Student: The target is a bacterial CDGSH iron-sulfur domain-containing protein: MPTTRITVQNNGSLRVEGDFEIADAEGRVFGLAGRTRVTLCRCGQSKDKPFCDSAHKTCGFDSVVIARDLPPPAPKPAPPVASPPVAPPTA
The starting antibody Fv, numbered sequentially along each chain, is: VH: EVQLVESGAEVKKPGSSVKVSCKASGGTFRSYTYTWVRQAPGQGLEWVGGFSITYGIANYAQKFQGRVTITADESTSTAYMELTSLTSEDTAVYYCAREERPLGSYFGPWGQGTLVTVSS VL: DIQLTQSPSSLSASVGDRVTITCQASQDVDLELNWYQQKPGKAPNLLIYDADLLATGVPSRFRGSGSGTDFTFTISSLQPEDIATYYCQQTYMLPYTFGQGTRLEIK

The predicted pose of the binder on its target:
């Protein structure tokens, strides 16, 4: 039972509702100032990424999404063949 | 606690132009869109257009396209709306307002309104 | 353009009454529907944004609900200072549009 819902808005953002965190690539958590609802950029044009700043309303963003089943996950790839490190060049 | 203060009332003849100013104090001027809404006597609210300072882009309602220009001057924290080719149907109170983000677009705070009267 | 139709266009109610105003959008506006109060001679004032979120400093007797095309604004116990005209507004797409307004009187 999910405590968080992400809704894809047609021609617009991702609305995130419920109990969630948003973190950067280093795992540091954004302060949400108590918000239980935020919107994330989907159009790529926000100047306040990852958050929506309404840029989609003026950039002609055209994306209508209908929920569907995803295909099964890809098979797990074979373990990588260990490659020796490339030797540094010797002067 | 941003405050928006508009320029004073104007009386204009048909065919002329008007330019209303909206000076913002407090907060960051360049991070917002400043919008204009008008209200003819006894009538409802009508969105005229807005200017995004962040993107440098104006958007106008179609009925005003070609007659309205909305601009901003960051050095004075002032937005402007100029409406040309005035007719008596342009008689209205013109409000400026700030659009908020990132939670969606709502208008507030609002200026006190500028009455523009167009009469022959 | 998205048309917003408010019902009723006007109403009278007594202090303490529960007041309900509806706003119907001509197409889906998701949650991007706001409610403003306007008293005579004054600028509009935001009460509710994003369908159901109360603006800062707004009394809790005001409430919004709905999504998509059908929205409701409620005053749980009408106060004398609530005499005003109330407008819904969509911000889902440009041009932004307002409902025609609902004039509320005390009686």
């Amino acid at each position: 039972m999910p405590t968080t819902r992400i809704t894809v808005q047609n021609n617009g953002s991702l609305r995130v509702e419920g109990d969630f965190e948003i973190a950067d690539a280093e795992g540091r958590v954004f302060g949400l100032a108590g918000r239980t609802r935020v919107t994330l950029c989907r159009c790529g044009q926000s100047k306040d990424k990852p958050f929506c700043d309404s840029a989609h309303k003026t950039c002609g963003f055209d994306s209508v999404v209908i929920a569907r089943d995803l295909p099964p996950p890809a098979p797990k790839p074979a373990p990588p063949v260990a490659s020796p490190p490339v030797a540094p060049p010797t002067a | 606690e941003v405050q928006l203060v508009e320029s004073g009332a104007e009386v204009k003849k048909p065919g002329s132009s008007v330019k209303v100013s909206c000076k913002a104090s407090g907060g960051t001027f360049r991070s917002y869109t400043y919008t204009w809404v008008r209200q003819a006597p006894g009538q409802g609210l009508e969105w005229v257009g807005g200017f995004s300072i962040t993107y440098g882009i104006a958007n106008y309602a179609q009925k005003f396209q070609g007659r309205v220009t909305i601009t901003a001057d960051e050095s004075t924290s002032t937005a402007y709306m100029e409406l040309t080719s005035l007719t008596s149907e342009d008689t209205a109170v013109y409000y400026c307002a700030r659009e908020e983000r990132p939670l969606g677009s709502y208008f507030g705070p609002w200026g006190q309104g500028t009455l523009v009267t167009v009469s022959s | 353009d998205i048309q917003l139709t408010q019902s009723p266009s006007s109403l009278s109610a007594s202090v303490g009454d529960r007041v309900t105003i509806t706003c119907q959008a001509s197409q889906d506006v998701d949650l991007e529907l706001n409610w403003y109060q306007q008293k005579p001679g004054k600028a509009p004032n935001l009460l509710i944004y994003d369908a159901d979120l109360l603006a800062t400093g707004v009394p809790s007797r005001f409430r919004g609900s709905g999504s998509g095309t059908d929205f409701t604004f409620t005053i749980s116990s009408l106060q004398p200072e609530d005499i005003a005209t109330y407008y819904c507004q969509q911000t889902y797409m440009l041009p932004y549009t307002f409902g025609q307004g609902t004039r509320l009187e005390i009686k």

Tutor: All structures and effects here are predictions from a model, and real binding may differ.

Student: What do heavy Ser105Trp and light Leu53Glu do? The serine hydrogen-bonds to target Ser54 and Lys57, and the leucine grazes target Arg37.

Tutor: Predicted affinity is lower, so the start remains the baseline. The mutant cannot be placed reliably, leaving the cause uncertain.

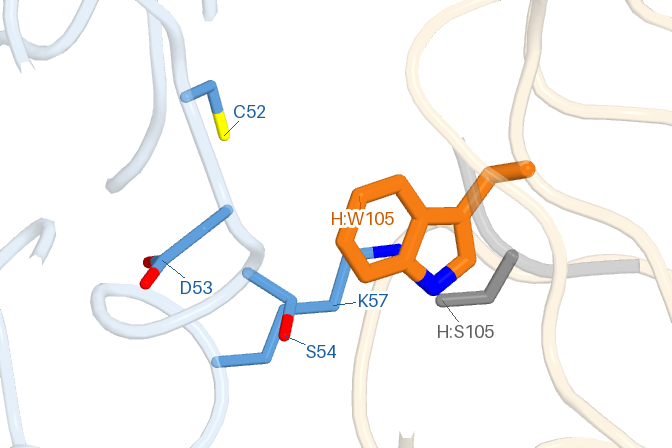
Heavy Ser105Trp near target Ser54 and Lys57, with the old side chain gray, the new orange and target residues blue. In every panel, a dashed line is a polar contact in that particular model; the discussion ignores those that don't recur across predictions.

Student: And heavy Thr54Ala with Arg101Lys? The originals rest on target Lys47 and Asp53, respectively.

Tutor: Predicted affinity hardly moves, and neither is kept. Alanine loses the packing but retains a backbone hydrogen bond to target Lys47, while lysine takes over arginine's contact.

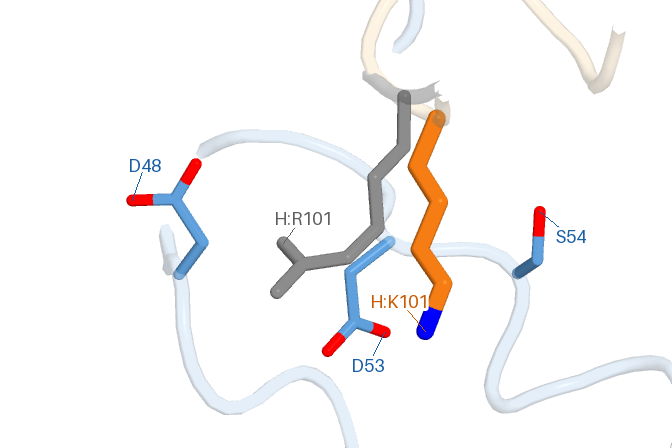
Heavy Arg101Lys near target Asp53.

Student: What about heavy Tyr55His with light Tyr92Ile? The heavy tyrosine lies against target Lys47, Asp53 and Ala55, hydrogen-bonding to Asp53 and the Gln45 and Lys47 backbone. The light one bonds to target Asn10's backbone.

Tutor: Predicted affinity is much higher, and this becomes the baseline. Histidine keeps the target Asp53 bond and packs on Lys47 and Asp53. Isoleucine meets target Gln9, which gains a bond from light Glu32. Smaller side chains may fit better, but either mutation could be responsible.

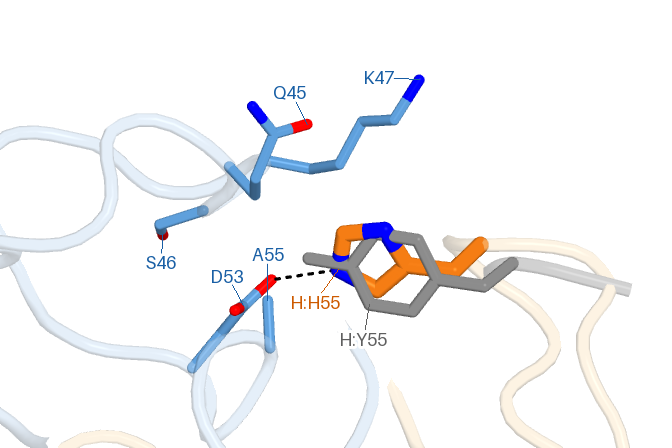
Heavy Tyr55His among target Lys47, Asp53 and Ala55.

Student: Light Glu32 also salt-bridges target Lys57, and light Asp50 holds target Arg37 by a salt bridge and a backbone bond. What if they change, as Glu32Pro and Asp50Glu?

Tutor: The pair gives lower predicted affinity. Both salt bridges disappear, as does the bond to target Gln9, which probably explains it.

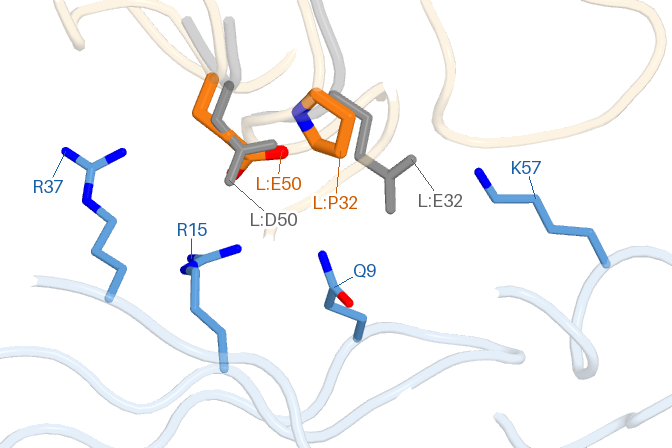
Light Asp50Glu and Glu32Pro near target Arg37, Gln9 and Lys57.

Student: How about heavy Thr54Val and Pro102Leu? The threonine sits on target Lys47, while the CDR-H3 proline only brushes target Arg35, Thr39, Phe51 and Cys52.

Tutor: Predicted affinity is higher, so both join the baseline. Valine stays on target Lys47, leucine reaches target Asp48, and heavy Leu103 adds packing on target Thr39 and Phe51. Removing proline may let the loop settle closer.

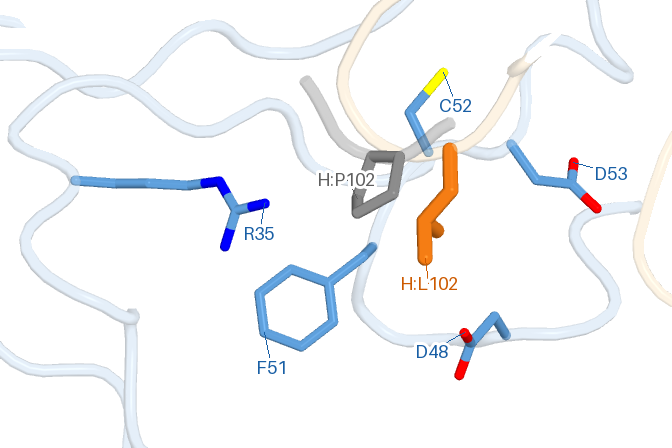
Heavy Pro102Leu near target Asp48 and Phe51.

Student: Heavy Arg101 now contacts target Ser54. Heavy Leu103 covers target Arg35, Val38, Thr39 and Phe51, and pairs backbones with Cys52. What do Arg101Tyr and Leu103Phe give?

Tutor: Lower predicted affinity. Tyrosine shifts to target Cys52 and Asp53, and phenylalanine retains only target Arg35. The rings seem to fit this stretch poorly.

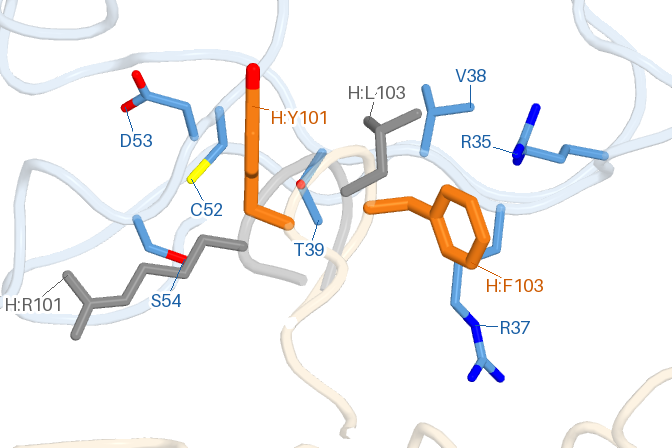
Heavy Leu103Phe and Arg101Tyr near target Arg35, Cys52 and Asp53.

Student: Take light Glu32Gln with Leu94Thr. The glutamate holds target Gln9 and Lys57, and the leucine skims target Lys57 and Thr58.

Tutor: Predicted affinity is far lower. Glutamine hydrogen-bonds to both partners but cannot form a salt bridge, suggesting that the charge matters. Threonine loses touch with the target and may share the blame.

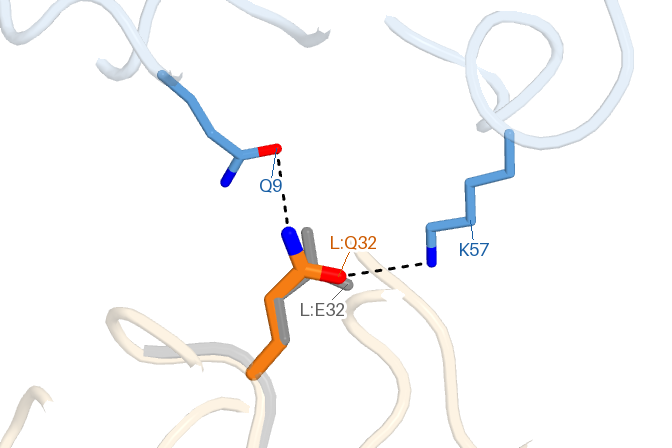
Light Glu32Gln beside target Gln9 and Lys57.

Student: What of heavy His55Tyr, Leu102Thr and Leu103Gly with light Ile92Tyr? In order, the originals touch target Lys47 and Asp53, Asp48, the Phe51 patch, and Gln9.

Tutor: This mutant has much lower predicted affinity. Heavy Tyr55 regains its bonds to the target backbone, but the other three scarcely make contact. Stripping away the leucines' packing is a likely cost.

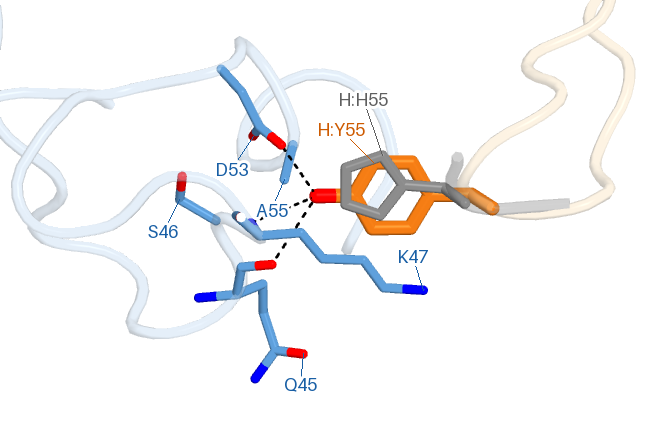
Heavy His55Tyr near target Gln45, Lys47 and Asp53.

Student: And heavy Arg101Pro with light Ile92Tyr, replacing residues that lean on target Ser54 and Gln9?

Tutor: Here predicted affinity is lower. Proline keeps a backbone bond to target Ser54, but tyrosine leaves target Gln9, and light Glu32 loses its bond there. That loss or a stiffer loop could account for it.

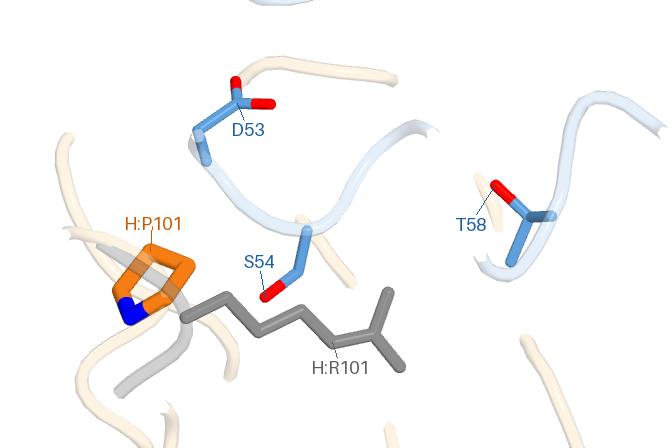
Heavy Arg101Pro near target Asp53 and Ser54.

Student: Both light Glu32 and Ile92 touch target Gln9, and the glutamate also pairs with Lys57. What happens with Glu32Lys and Ile92Leu?

Tutor: They leave predicted affinity lower. Both newcomers only graze the target, and the salt bridge is gone. A positive charge presumably suits target Lys57 poorly.

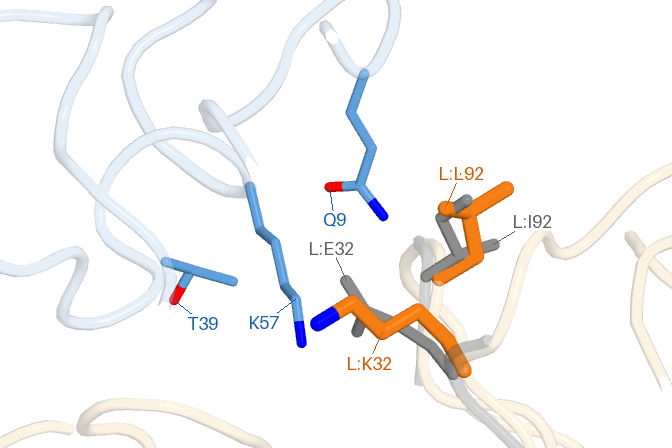
Light Glu32Lys and Ile92Leu near target Gln9 and Lys57.

Student: Consider heavy Ser105Asp with light Asp50Phe, Asp52Lys and Leu94Met. The serine bonds to target Ser54 and Lys57, both aspartates engage target Arg37, and the leucine is marginal.

Tutor: Predicted affinity is much lower. Heavy Asp105 salt-bridges target Lys57, phenylalanine finds target Arg15, and methionine meets target Thr58. However, both links to target Arg37 vanish, which may outweigh those additions.

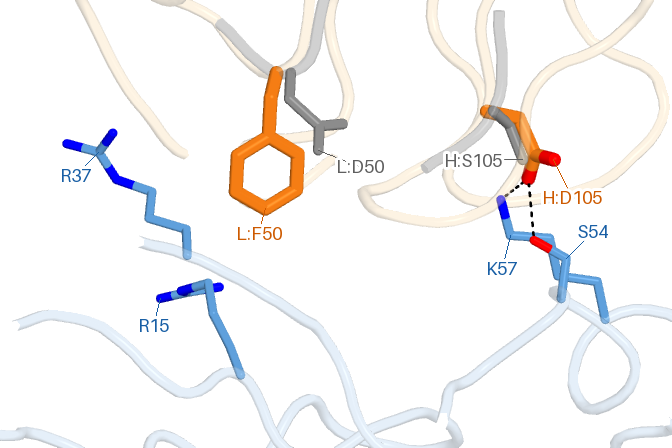
Heavy Ser105Asp and light Asp50Phe near target Lys57, Arg15 and Arg37.

Student: What about heavy Ser31Lys, Gly56Asp, Arg101Leu and Gly104Ser? The first two positions have no lasting contact, the arginine holds target Ser54, and Gly104 brushes it.

Tutor: With higher predicted affinity, this is the new baseline. Leucine packs on target Ser54 and adds a backbone-to-backbone bond, while heavy Ile57 reaches target Thr58. The other three make no stable contact, so leucine is the plausible contributor, though indirect effects remain possible.

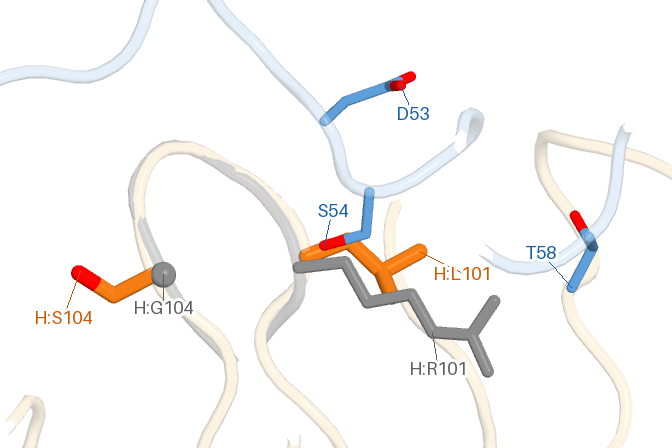
Heavy Arg101Leu and Gly104Ser near target Ser54.

Student: And light Ala55Gly with Ile92Tyr? The alanine is out of contact, and the isoleucine now just skims target Gln9 and Lys57.

Tutor: Predicted affinity is about the same, so the baseline stands. Tyrosine recovers its bond to target Asn10. This hints that heavy His55 mattered more than light Ile92 in their joint gain.

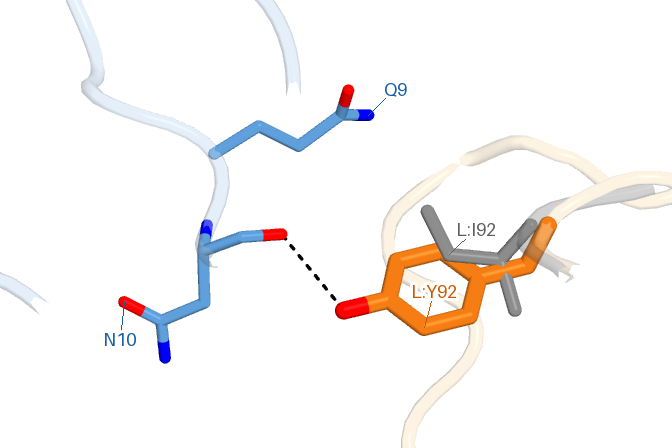
Light Ile92Tyr near target Gln9 and Asn10.

Student: Heavy His55 bonds to target Asp53 and packs on Ala55, while heavy Ser105 now only grazes target Ser54 and Lys57. How do His55Ile and Ser105Trp fare?

Tutor: Their predicted affinity is far lower. Isoleucine cannot make histidine's bond. Tryptophan touches target Thr39, Cys52, Ser54, His56 and Lys57, but heavy Leu101 loses contacts with target Ser54, perhaps crowded away.

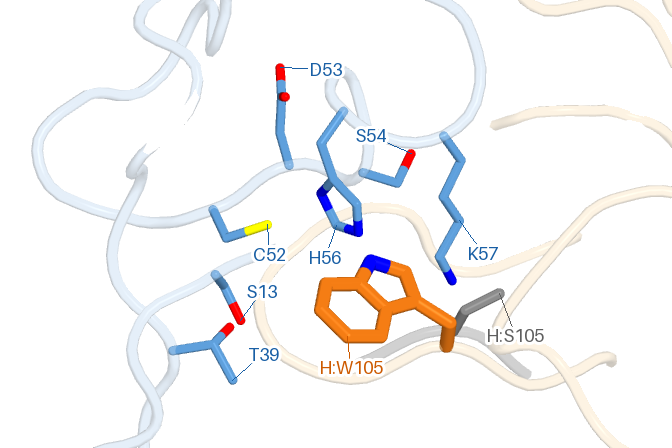
Heavy Ser105Trp among target Thr39, Cys52, Ser54, His56 and Lys57.

Student: What about heavy His55Tyr and light Asp50Lys, at positions bonded to target Asp53 and Arg37?

Tutor: Predicted affinity comes out lower. Tyrosine adds contacts, so those alone don't explain it. Lysine keeps the backbone bond but brings positive charge near target Arg37, and light Glu32 loses its salt bridge, either of which may hurt.

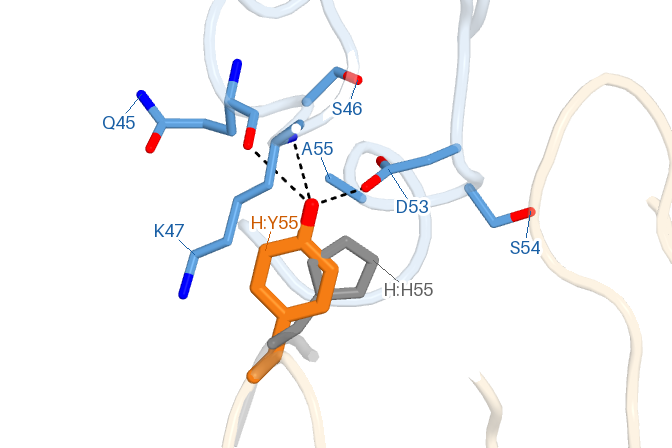
Heavy His55Tyr near target Gln45, Lys47, Asp53 and Ala55.

Student: Take heavy Ser105Asn with light Asp50Trp, Leu53Gln and Tyr96Ile. The serine grazes target Ser54 and Lys57, the next two contact target Arg37, and the tyrosine rests on target Lys57.

Tutor: Predicted affinity is essentially unchanged, and none is adopted. Asparagine bonds to target Ser54 and Lys57, and tryptophan covers target Arg37, Val38 and Thr39. These gains may offset the packing lost at light 53 and 96.

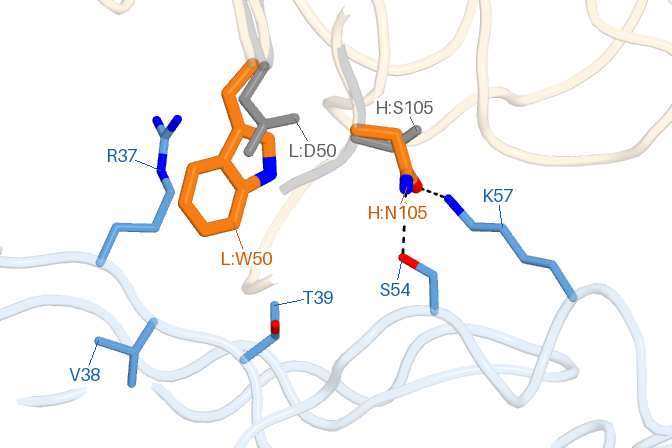
Light Asp50Trp and heavy Ser105Asn near target Arg37, Ser54 and Lys57.

Student: And heavy Asn59Ser with light Tyr96Gln? The asparagine brushes target Thr58, and the tyrosine lies on target Lys57.

Tutor: Again predicted affinity is similar, and the baseline stays. Serine still brushes the target and glutamine loses contact, so the tyrosine looks dispensable.

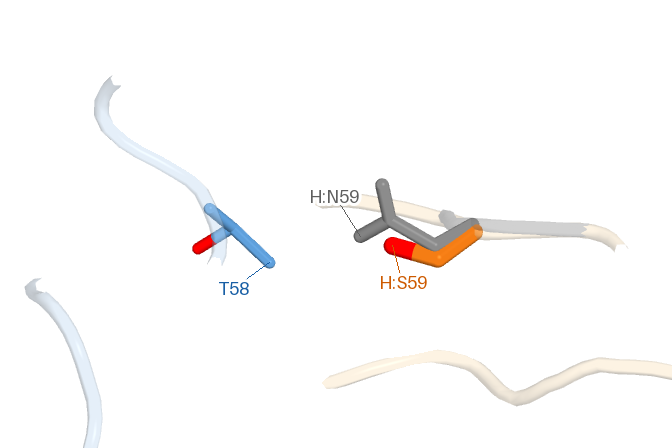
Heavy Asn59Ser near target Thr58.

Student: What do light Asp30Arg and Leu94Phe do? The aspartate bonds to target Gln9 and salt-bridges Arg15, while the leucine skims target Lys57 and Thr58.

Tutor: They yield lower predicted affinity. Phenylalanine packs on target Lys57 and Thr58, but arginine merely rests on target Gln9. Swapping a salt bridge for like charges probably costs, as may heavy Leu101's lost bonds to target Ser54.

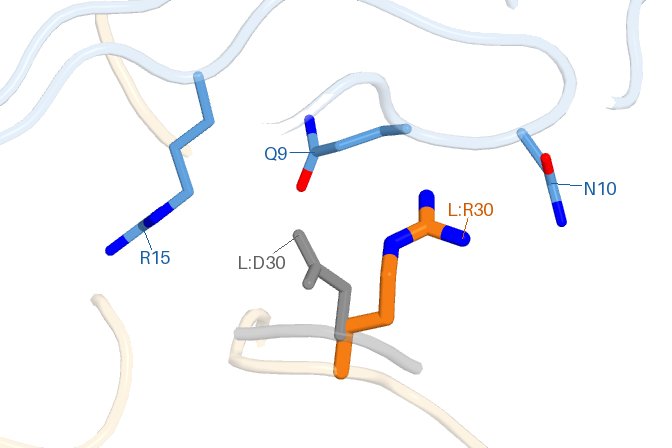
Light Asp30Arg near target Gln9 and Arg15.

Student: Which design is best overall?

Tutor: The one carrying heavy Ser31Lys, Thr54Val, Tyr55His, Gly56Asp, Arg101Leu, Pro102Leu and Gly104Ser, plus light Tyr92Ile. Its modelled interface is confident, and its predicted affinity is much higher than the start's: VH: EVQLVESGAEVKKPGSSVKVSCKASGGTFRKYTYTWVRQAPGQGLEWVGGFSIVHDIANYAQKFQGRVTITADESTSTAYMELTSLTSEDTAVYYCAREELLLSSYFGPWGQGTLVTVSS VL: DIQLTQSPSSLSASVGDRVTITCQASQDVDLELNWYQQKPGKAPNLLIYDADLLATGVPSRFRGSGSGTDFTFTISSLQPEDIATYYCQQTIMLPYTFGQGTRLEIK

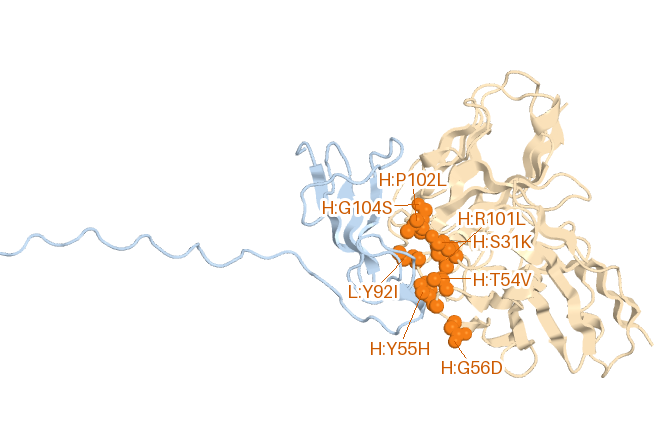
The final complex, with the target pale blue, the binder pale orange and the changed side chains as orange spheres.

Student: So what does this target want?

Tutor: The predictions favor acidic residues at light 30, 32 and 52, facing target Arg15, Lys57 and Arg37. They favor leucines at heavy 101 to 103, against target Ser54, Asp48 and the Phe51 patch, with backbone bonds to Ser54 and Cys52. Histidine at heavy 55 suits target Asp53, and a compact polar residue suits heavy 105. Light 92 and 96 appear more forgiving.

They argue against removing or reversing those acidic charges, lysine at light 50, tryptophan at heavy 105, and rings at heavy 101 and 103. Since mutations always come in groups here, each single-position preference is an inference.